Editing a minibinder against an archaeal acylphosphatase

The target is an acylphosphatase from Archaea: MQHVKLIASGRVQNVGFRDFVCRIASSLSLVGYAKNLPDGTVEIVAEGSEAGIAQLQKRVSSIRLALGISVSSLEVAEKKKLAKPHYASFGVKY

The starting minibinder is: SLKEELEAAKDEFSDEMQDAITRAYYALPGSLSEEDKFRILGAMIDTFLAALNKFEAAMEEILSQ

Predicted starting complex, target first:
């Protein structure tokens, strides 16, 4: 299984973005979290299948719902293979 | 290619669904609380994501033949 850390930039804090990320990740059977960072970005840690993580990246980078969400970039900050996941579910982390 | 055409169709579906969700969300009665509006929005998004997953599964089946 794969582990990735993504950094989402744009209009991504205080607009419901983390909740949407959790919905996307859960629908793809991924575990991990989405967390606001002090610099205005969102850190997304996701663990699961390569295919699920690739779809997460595609869906997150194309989200544009009228709640003012706009992802200007989605950087892969970390990528590694795991034998077992570190998380039991996908949730918002504060 | 067939893969490119299917991806383009999926992208069109996704764009139209997101536009429809946005229009429906802003058409919700102003008397609803933000919490109730988000509950309805969440249901629409969950339905849309399930549809995308089914679209992807069908594409994978077709392309694997």
């Amino acid at each position: 299984m794969q582990h990735v850390k993504l950094i989402a930039s744009g209009r991504v804090q205080n607009v419901g973005f983390r909740d949407f990320v959790c919905r996307i990740a859960s629908s793809l059977s991924l575990v991990g979290y989405a967390k606001n960072l002090p610099d205005g970005t969102v850190e997304i840690v996701a663990e699961g299948s390569e295919a699920g993580i690739a779809q997460l990246q595609k869906r997150v980078s194309s989200i544009r719902l009228a709640l003012g969400i706009s992802v200007s970039s989605l950087e892969v900050a970390e990528k590694k293979k795991l034998a077992k996941p570190h998380y039991a579910s996908f949730g918002v982390k504060y | 290619s067939l893969k490119e055409e299917l991806e383009a169709a999926k992208d069109e579906f996704s764009d139209e669904m997101q536009d429809a969700i946005t229009r429906a969300y802003y058409a919700l009665p102003g008397s609803l609380s933000e919490e109730d509006k988000f509950r309805i929005l969440g249901a629409m998004i969950d339905t849309f994501l399930a549809a995308l997953n089914k679209f992807e599964a069908a594409m994978e089946e077709i392309l694997s033949q």

All structures and effects on binding described here are computed estimates, not measurements.

Trial 1 makes two edits to the binder, K10->Q and E56->W. K10, on helix 1, sits near the similarly charged target K58, while E56, on helix 2, hydrogen-bonds to target Q55. The predicted consequence is that binding improves greatly. Q10 only grazes the target, but W56 rests against target L28, A51 and Q55. Binder N53 gains a hydrogen bond to target S27, and binder E7 loses its salt bridge to target K58. Covering a nonpolar patch and relieving charge repulsion may both help. This variant becomes the current lead.

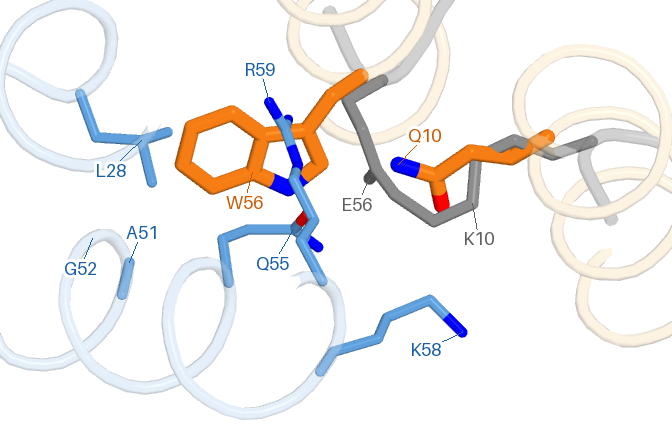
E56->W and K10->Q, with old side chains gray, new ones orange, and target residues including L28, A51, Q55 and K58 blue. These views use one predicted model apiece and draw its polar contacts as dashes; the text counts only contacts that most of the models share.

Trial 2 tries D15->R and A58->K. D15, on helix 1, forms a salt bridge and a backbone hydrogen bond with target R64; A58, on helix 2, has no lasting contact. The variant's modelled grip is about as tight as before. R15 hydrogen-bonds to the backbone of target R64, and the new lysine finds no partner. The salt bridge therefore seems dispensable. Neither edit is kept.

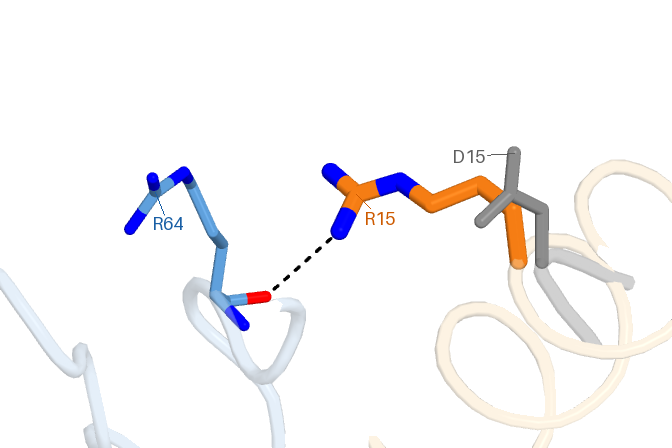
D15->R beside target R64.

Trial 3 combines Q18->N, Y26->H and D46->V. On helix 1, Q18 hydrogen-bonds to the target backbone at S62 and R64 and lies against target R64 and L65, while Y26 bonds to the backbone of target A66. D46, on helix 2, forms a salt bridge with target R23. For predicted binding, these edits are very harmful. The binder can no longer be placed reliably. Asparagine may be too short to reach the backbone, and valine cannot pair with arginine, but the effects cannot be separated. The current lead stays.

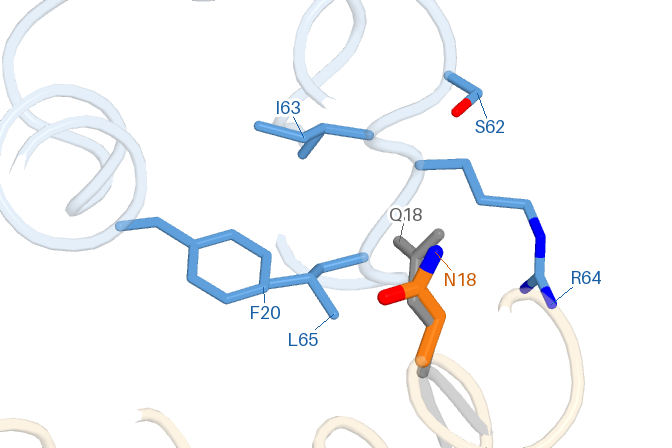
Q18->N, overlaid on the earlier pose, near target S62, R64 and L65.

Trial 4 makes D15->G, Q18->S and L52->K. D15 pairs with target R64, Q18 holds the nearby target backbone, and L52, on helix 2, leans on target R59. Here computed binding worsens sharply, and no dependable bound arrangement emerges. Serine, like asparagine, probably lacks glutamine's reach. Glycine may also loosen the helix, and lysine may repel target R59. The edits are dropped.

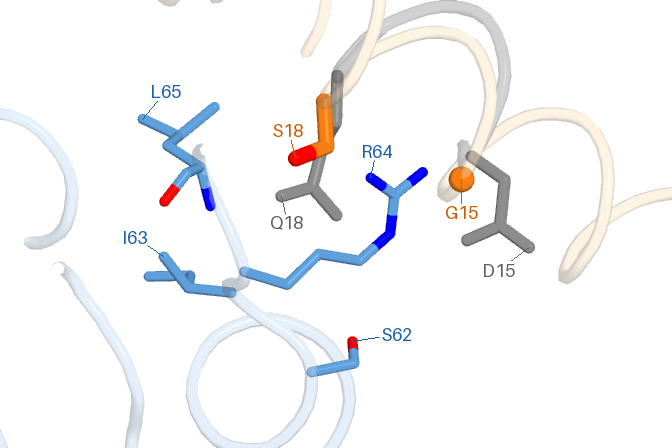
Q18->S and D15->G, overlaid on the earlier pose, beside target S62 through L65.

Trial 5 brings E12->Q, Y26->E and I45->M. E12, on helix 1, has no stable contact, Y26 touches and hydrogen-bonds to target A66, and I45, on helix 2, meets target F20 and R23. The predicted grip is tighter than before. E26 gives up the tyrosine's contacts, while M45 keeps those of isoleucine and adds target I24 and L65. Binder Y25 also picks up target A66, and binder L41 reaches target F20. Flexible methionine plausibly fits this largely nonpolar surface better, although it is not tested alone. All three edits enter the current lead.

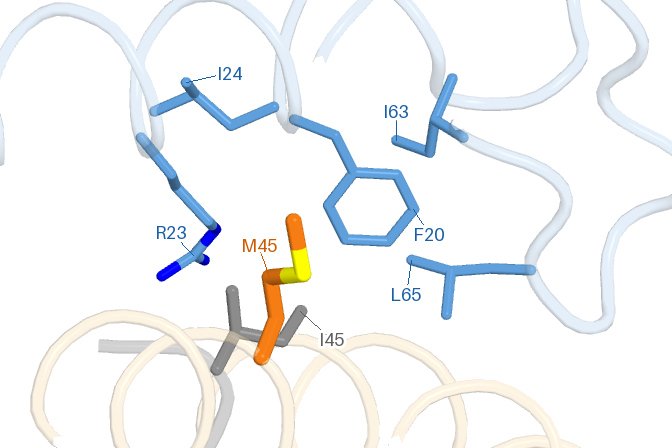
I45->M among target F20, R23, I24, I63 and L65.

Trial 6 tests F38->W and L49->E, both on helix 2. F38 lies against target G16, D19 and L67, and L49 against target R23 and I24. The pair is expected to do severe harm to binding. The binder's position becomes uncertain, perhaps because tryptophan is too bulky here or because glutamate buries a charge beside target I24. The current lead is unchanged.

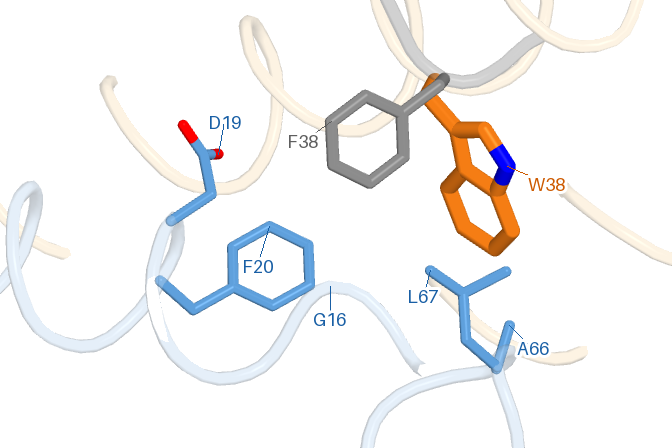
F38->W, overlaid on the earlier pose, near target G16, D19, F20 and L67.

Trial 7 pairs Y25->R with N53->G. Y25, on helix 1, covers target A66 and L67, while N53, on helix 2, hydrogen-bonds to target S27 and R59. In the prediction, binding worsens greatly, leaving no trustworthy complex to inspect. Arginine likely suits the nonpolar patch poorly, and glycine has no side chain for hydrogen bonding. Neither is retained.

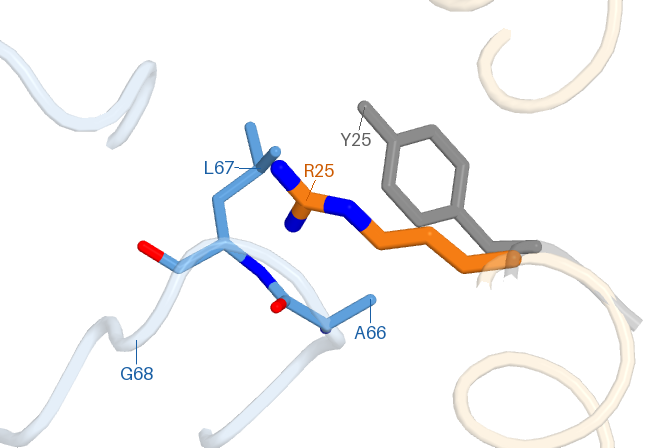
Y25->R, overlaid on the earlier pose, beside target A66, L67 and G68.

Trial 8 makes T47->A and M59->K, at helix 2 positions with no persistent target contact. This variant's computed hold is tighter than the current lead's. The new residues also stay off the target, though binder Q10 gains a hydrogen bond to target Q55. The contacts do little to explain the gain; alanine's preference for helices is one possibility. Both edits are carried forward.

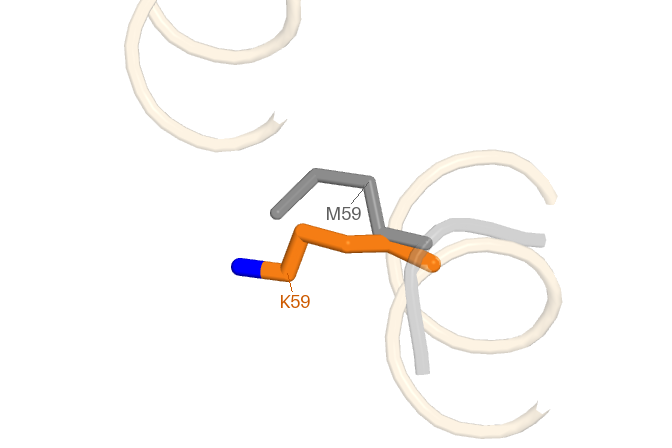
M59->K, with no target residue near enough to draw.

Trial 9 combines F38->T, M45->W and W56->L. F38 touches target D19, F20 and L67, M45 sits among target F20, R23, I24 and L65, and W56 covers target L28, A51 and Q55. For modelled binding, the set is very damaging. W45 adds target I63, but T38 disengages and L56 keeps only target Q55. Several helix 1 contacts also disappear. Losing two aromatic rings may outweigh the added contact, or W45 may push helix 1 away. The current lead stands.

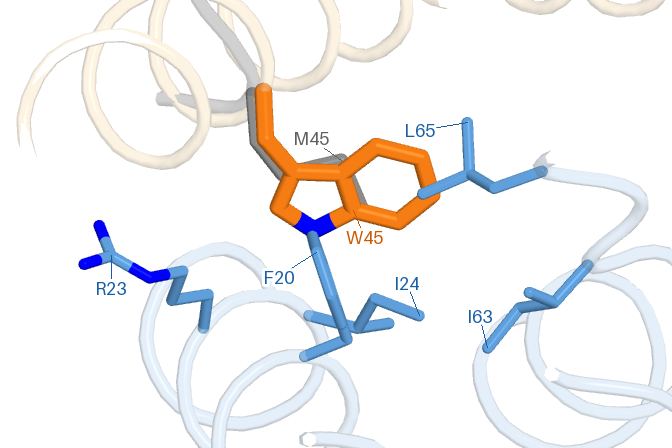
M45->W among target F20, R23, I24, I63 and L65.

Trial 10 tries A47->I, W56->E and K59->M. Of the old residues, only W56 engages the target, at L28, A51 and Q55. Predicted binding falls steeply. E56 hydrogen-bonds to target Q55 but leaves the nonpolar pair uncovered, and I47 and M59 form no lasting contacts. The missing ring is the likeliest cause, although both edits from trial 8 are replaced too. The variant is set aside.

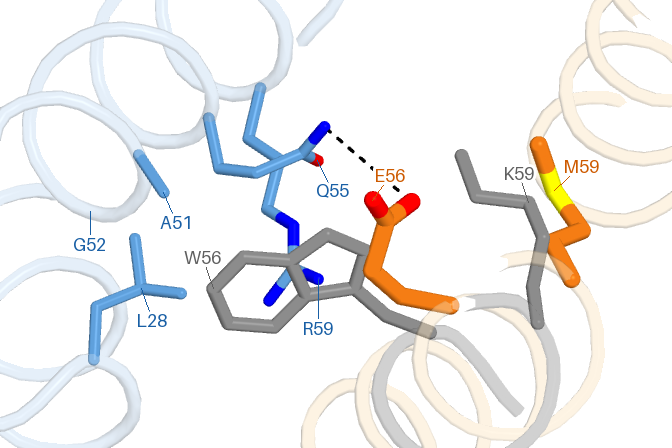
W56->E and K59->M, with target L28, A51, Q55 and R59.

Trial 11 introduces D15->R, E34->P and E35->R. D15 pairs with target R64, whereas the two glutamates on helix 2 have no regular partner. The expected grip is tighter than before. P34 settles against target V15 and L67, R35 brushes target V15, and R15 loses contact. Binder Q18 and I21 now reach target F20, while binder F38 and L41 shed some contacts. Since D15->R changed little in trial 2, proline's new nonpolar contact is a plausible source of the gain. The variant becomes the current lead.

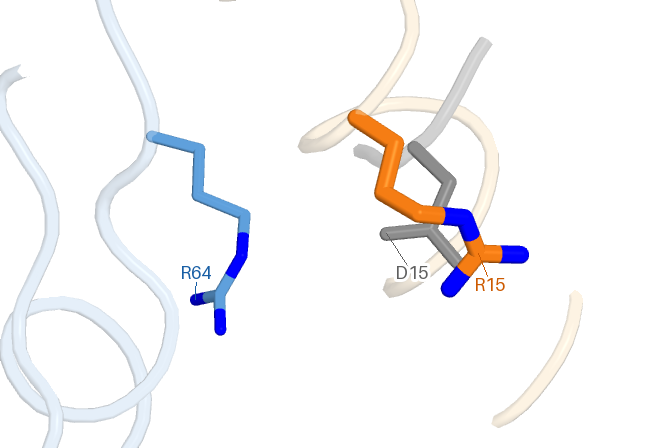
D15->R shown with target R64.

Trial 12 makes I21->F and D46->Y. I21, on helix 1, fits against target F20 and L65, and D46 pairs with target R23. These edits are predicted to be highly detrimental to binding, and the binder finds no convincing placement. Phenylalanine may crowd the interface, while tyrosine removes the same charge that trial 3 did. Both are discarded.

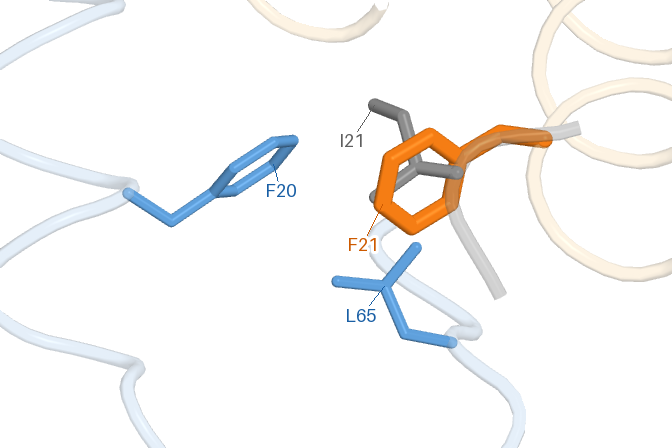
I21->F next to target F20 and L65.

Trial 13 tests P34->E, F38->N and M45->I. P34 touches target V15 and L67, F38 target V15 and G16, and M45 target F20 and R23. The computed result is much weaker binding. E34 and N38 lose hold of the target, I45 meets target F20 and L65, and binder Q18 and I21 slip off target F20. Polar side chains appear ill suited to the target's nonpolar loops. The current lead remains.

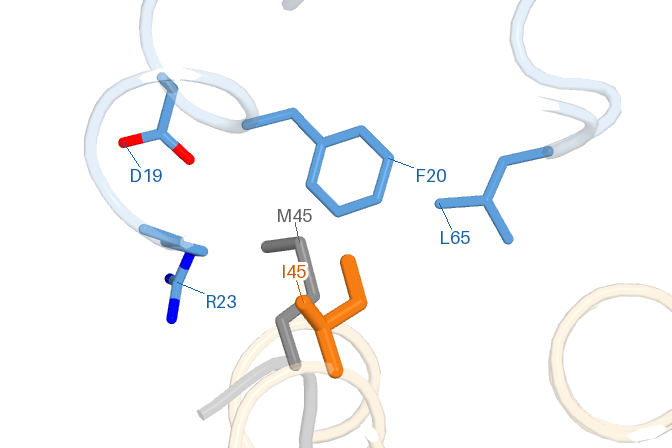
M45->I with target D19, F20, R23 and L65.

Trial 14 combines T22->E, R35->S and W56->E. T22, on helix 1, touches target A66 and hydrogen-bonds to its backbone, R35 skims target V15, and W56 spans target L28, A51 and Q55. The modelled grip is far looser. E22 shifts to target L65 without that hydrogen bond, S35 has no partner, and E56 reaches only target Q55. As in trial 10, uncovering the nonpolar patch probably contributes. None of the edits is kept.

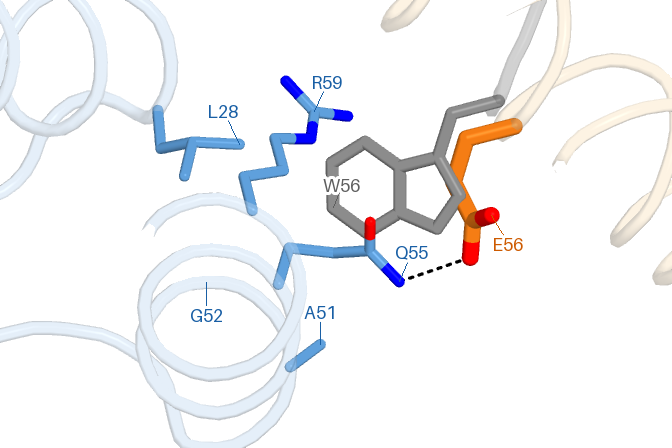
W56->E near target L28, A51, Q55 and R59.

Trial 15 makes R15->E, P34->S and M45->I. R15 has no stable contact, P34 rests on target V15 and L67, and M45 on target F20 and R23. For predicted binding, the combination is very costly. E15 restores a salt bridge to target R64 and I45 keeps methionine's partners, but S34 leaves the loops. Binder Q18 and I21 lose target F20, and binder Y25 loses target A66. Trial 13 shares these losses, suggesting that P34, M45 or both help seat helix 1. The current lead is retained.

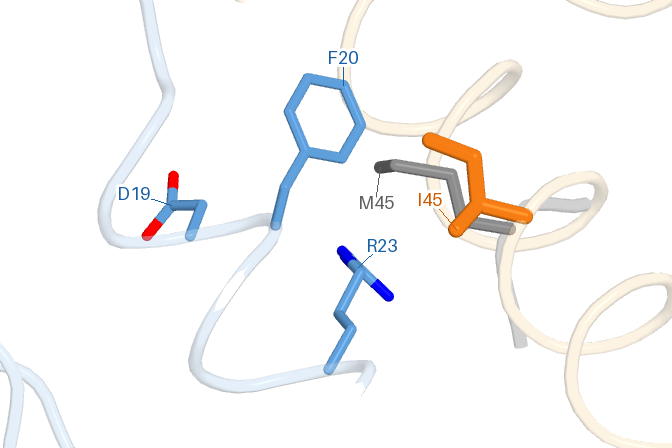
M45->I beside target D19, F20 and R23.

Trial 16 tries Q10->K, T22->D and R35->E. Q10 hydrogen-bonds to target Q55, T22 bonds to the backbone of target A66, and R35 lightly touches target V15. Binding is predicted to worsen greatly, with no well-defined complex. Lysine may revive the repulsion with target K58, and aspartate, like glutamate in trial 14, puts a charge by nonpolar target residues. These edits are dropped.

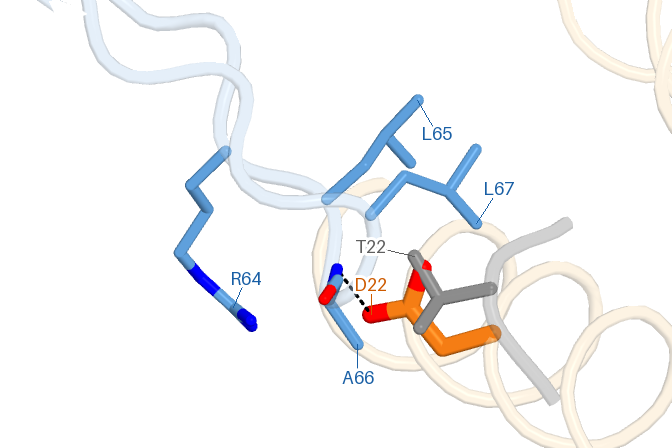
T22->D, with target R64, L65, A66 and L67.

The best design comes from trial 11 and also carries the edits of trials 1, 5 and 8. It is predicted to bind far better than the start, with a confidently modelled interface.

Its sequence is: SLKEELEAAQDQFSREMQDAITRAYEALPGSLSPRDKFRILGAMMDAFLAALNKFWAAKEEILSQ

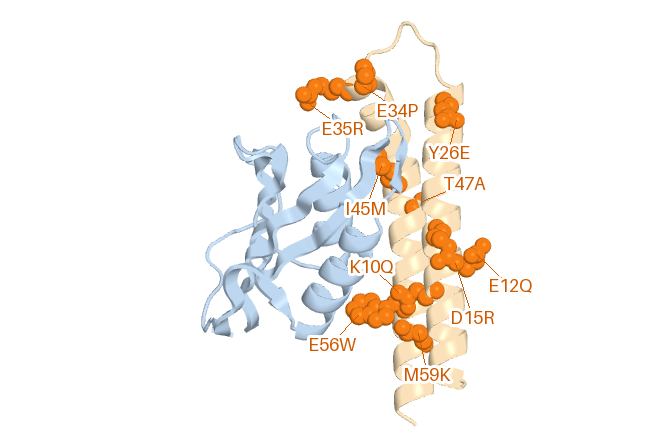
The whole final complex, with the target pale blue, the binder pale orange, and side chains that differ from the start as orange spheres.

The predictions favor a binder that covers this target's nonpolar patches, though grouped edits leave each residue's share uncertain. On helix 2, that means tryptophan at 56 over target L28 and A51, methionine at 45 against target F20, leucine at 49 by target I24, and proline at 34 with phenylalanine at 38 on the loops around target V15. Helix 1 supplies isoleucine at 21 for target F20 and L65, and tyrosine at 25 for target A66 and L67.

They also favor polar side chains of the proper reach: glutamine at 18 and threonine at 22 for the target backbone at R64 and A66, aspartate at 46 for target R23, asparagine at 53 for target S27 and R59, and neutral glutamine at 10 for target Q55. A salt bridge from position 15 appears optional. The things to avoid are charges on the nonpolar patches, lysines facing target K58 or R59, shorter side chains at 18 or 56, and bulkier rings at 21, 38 or 45.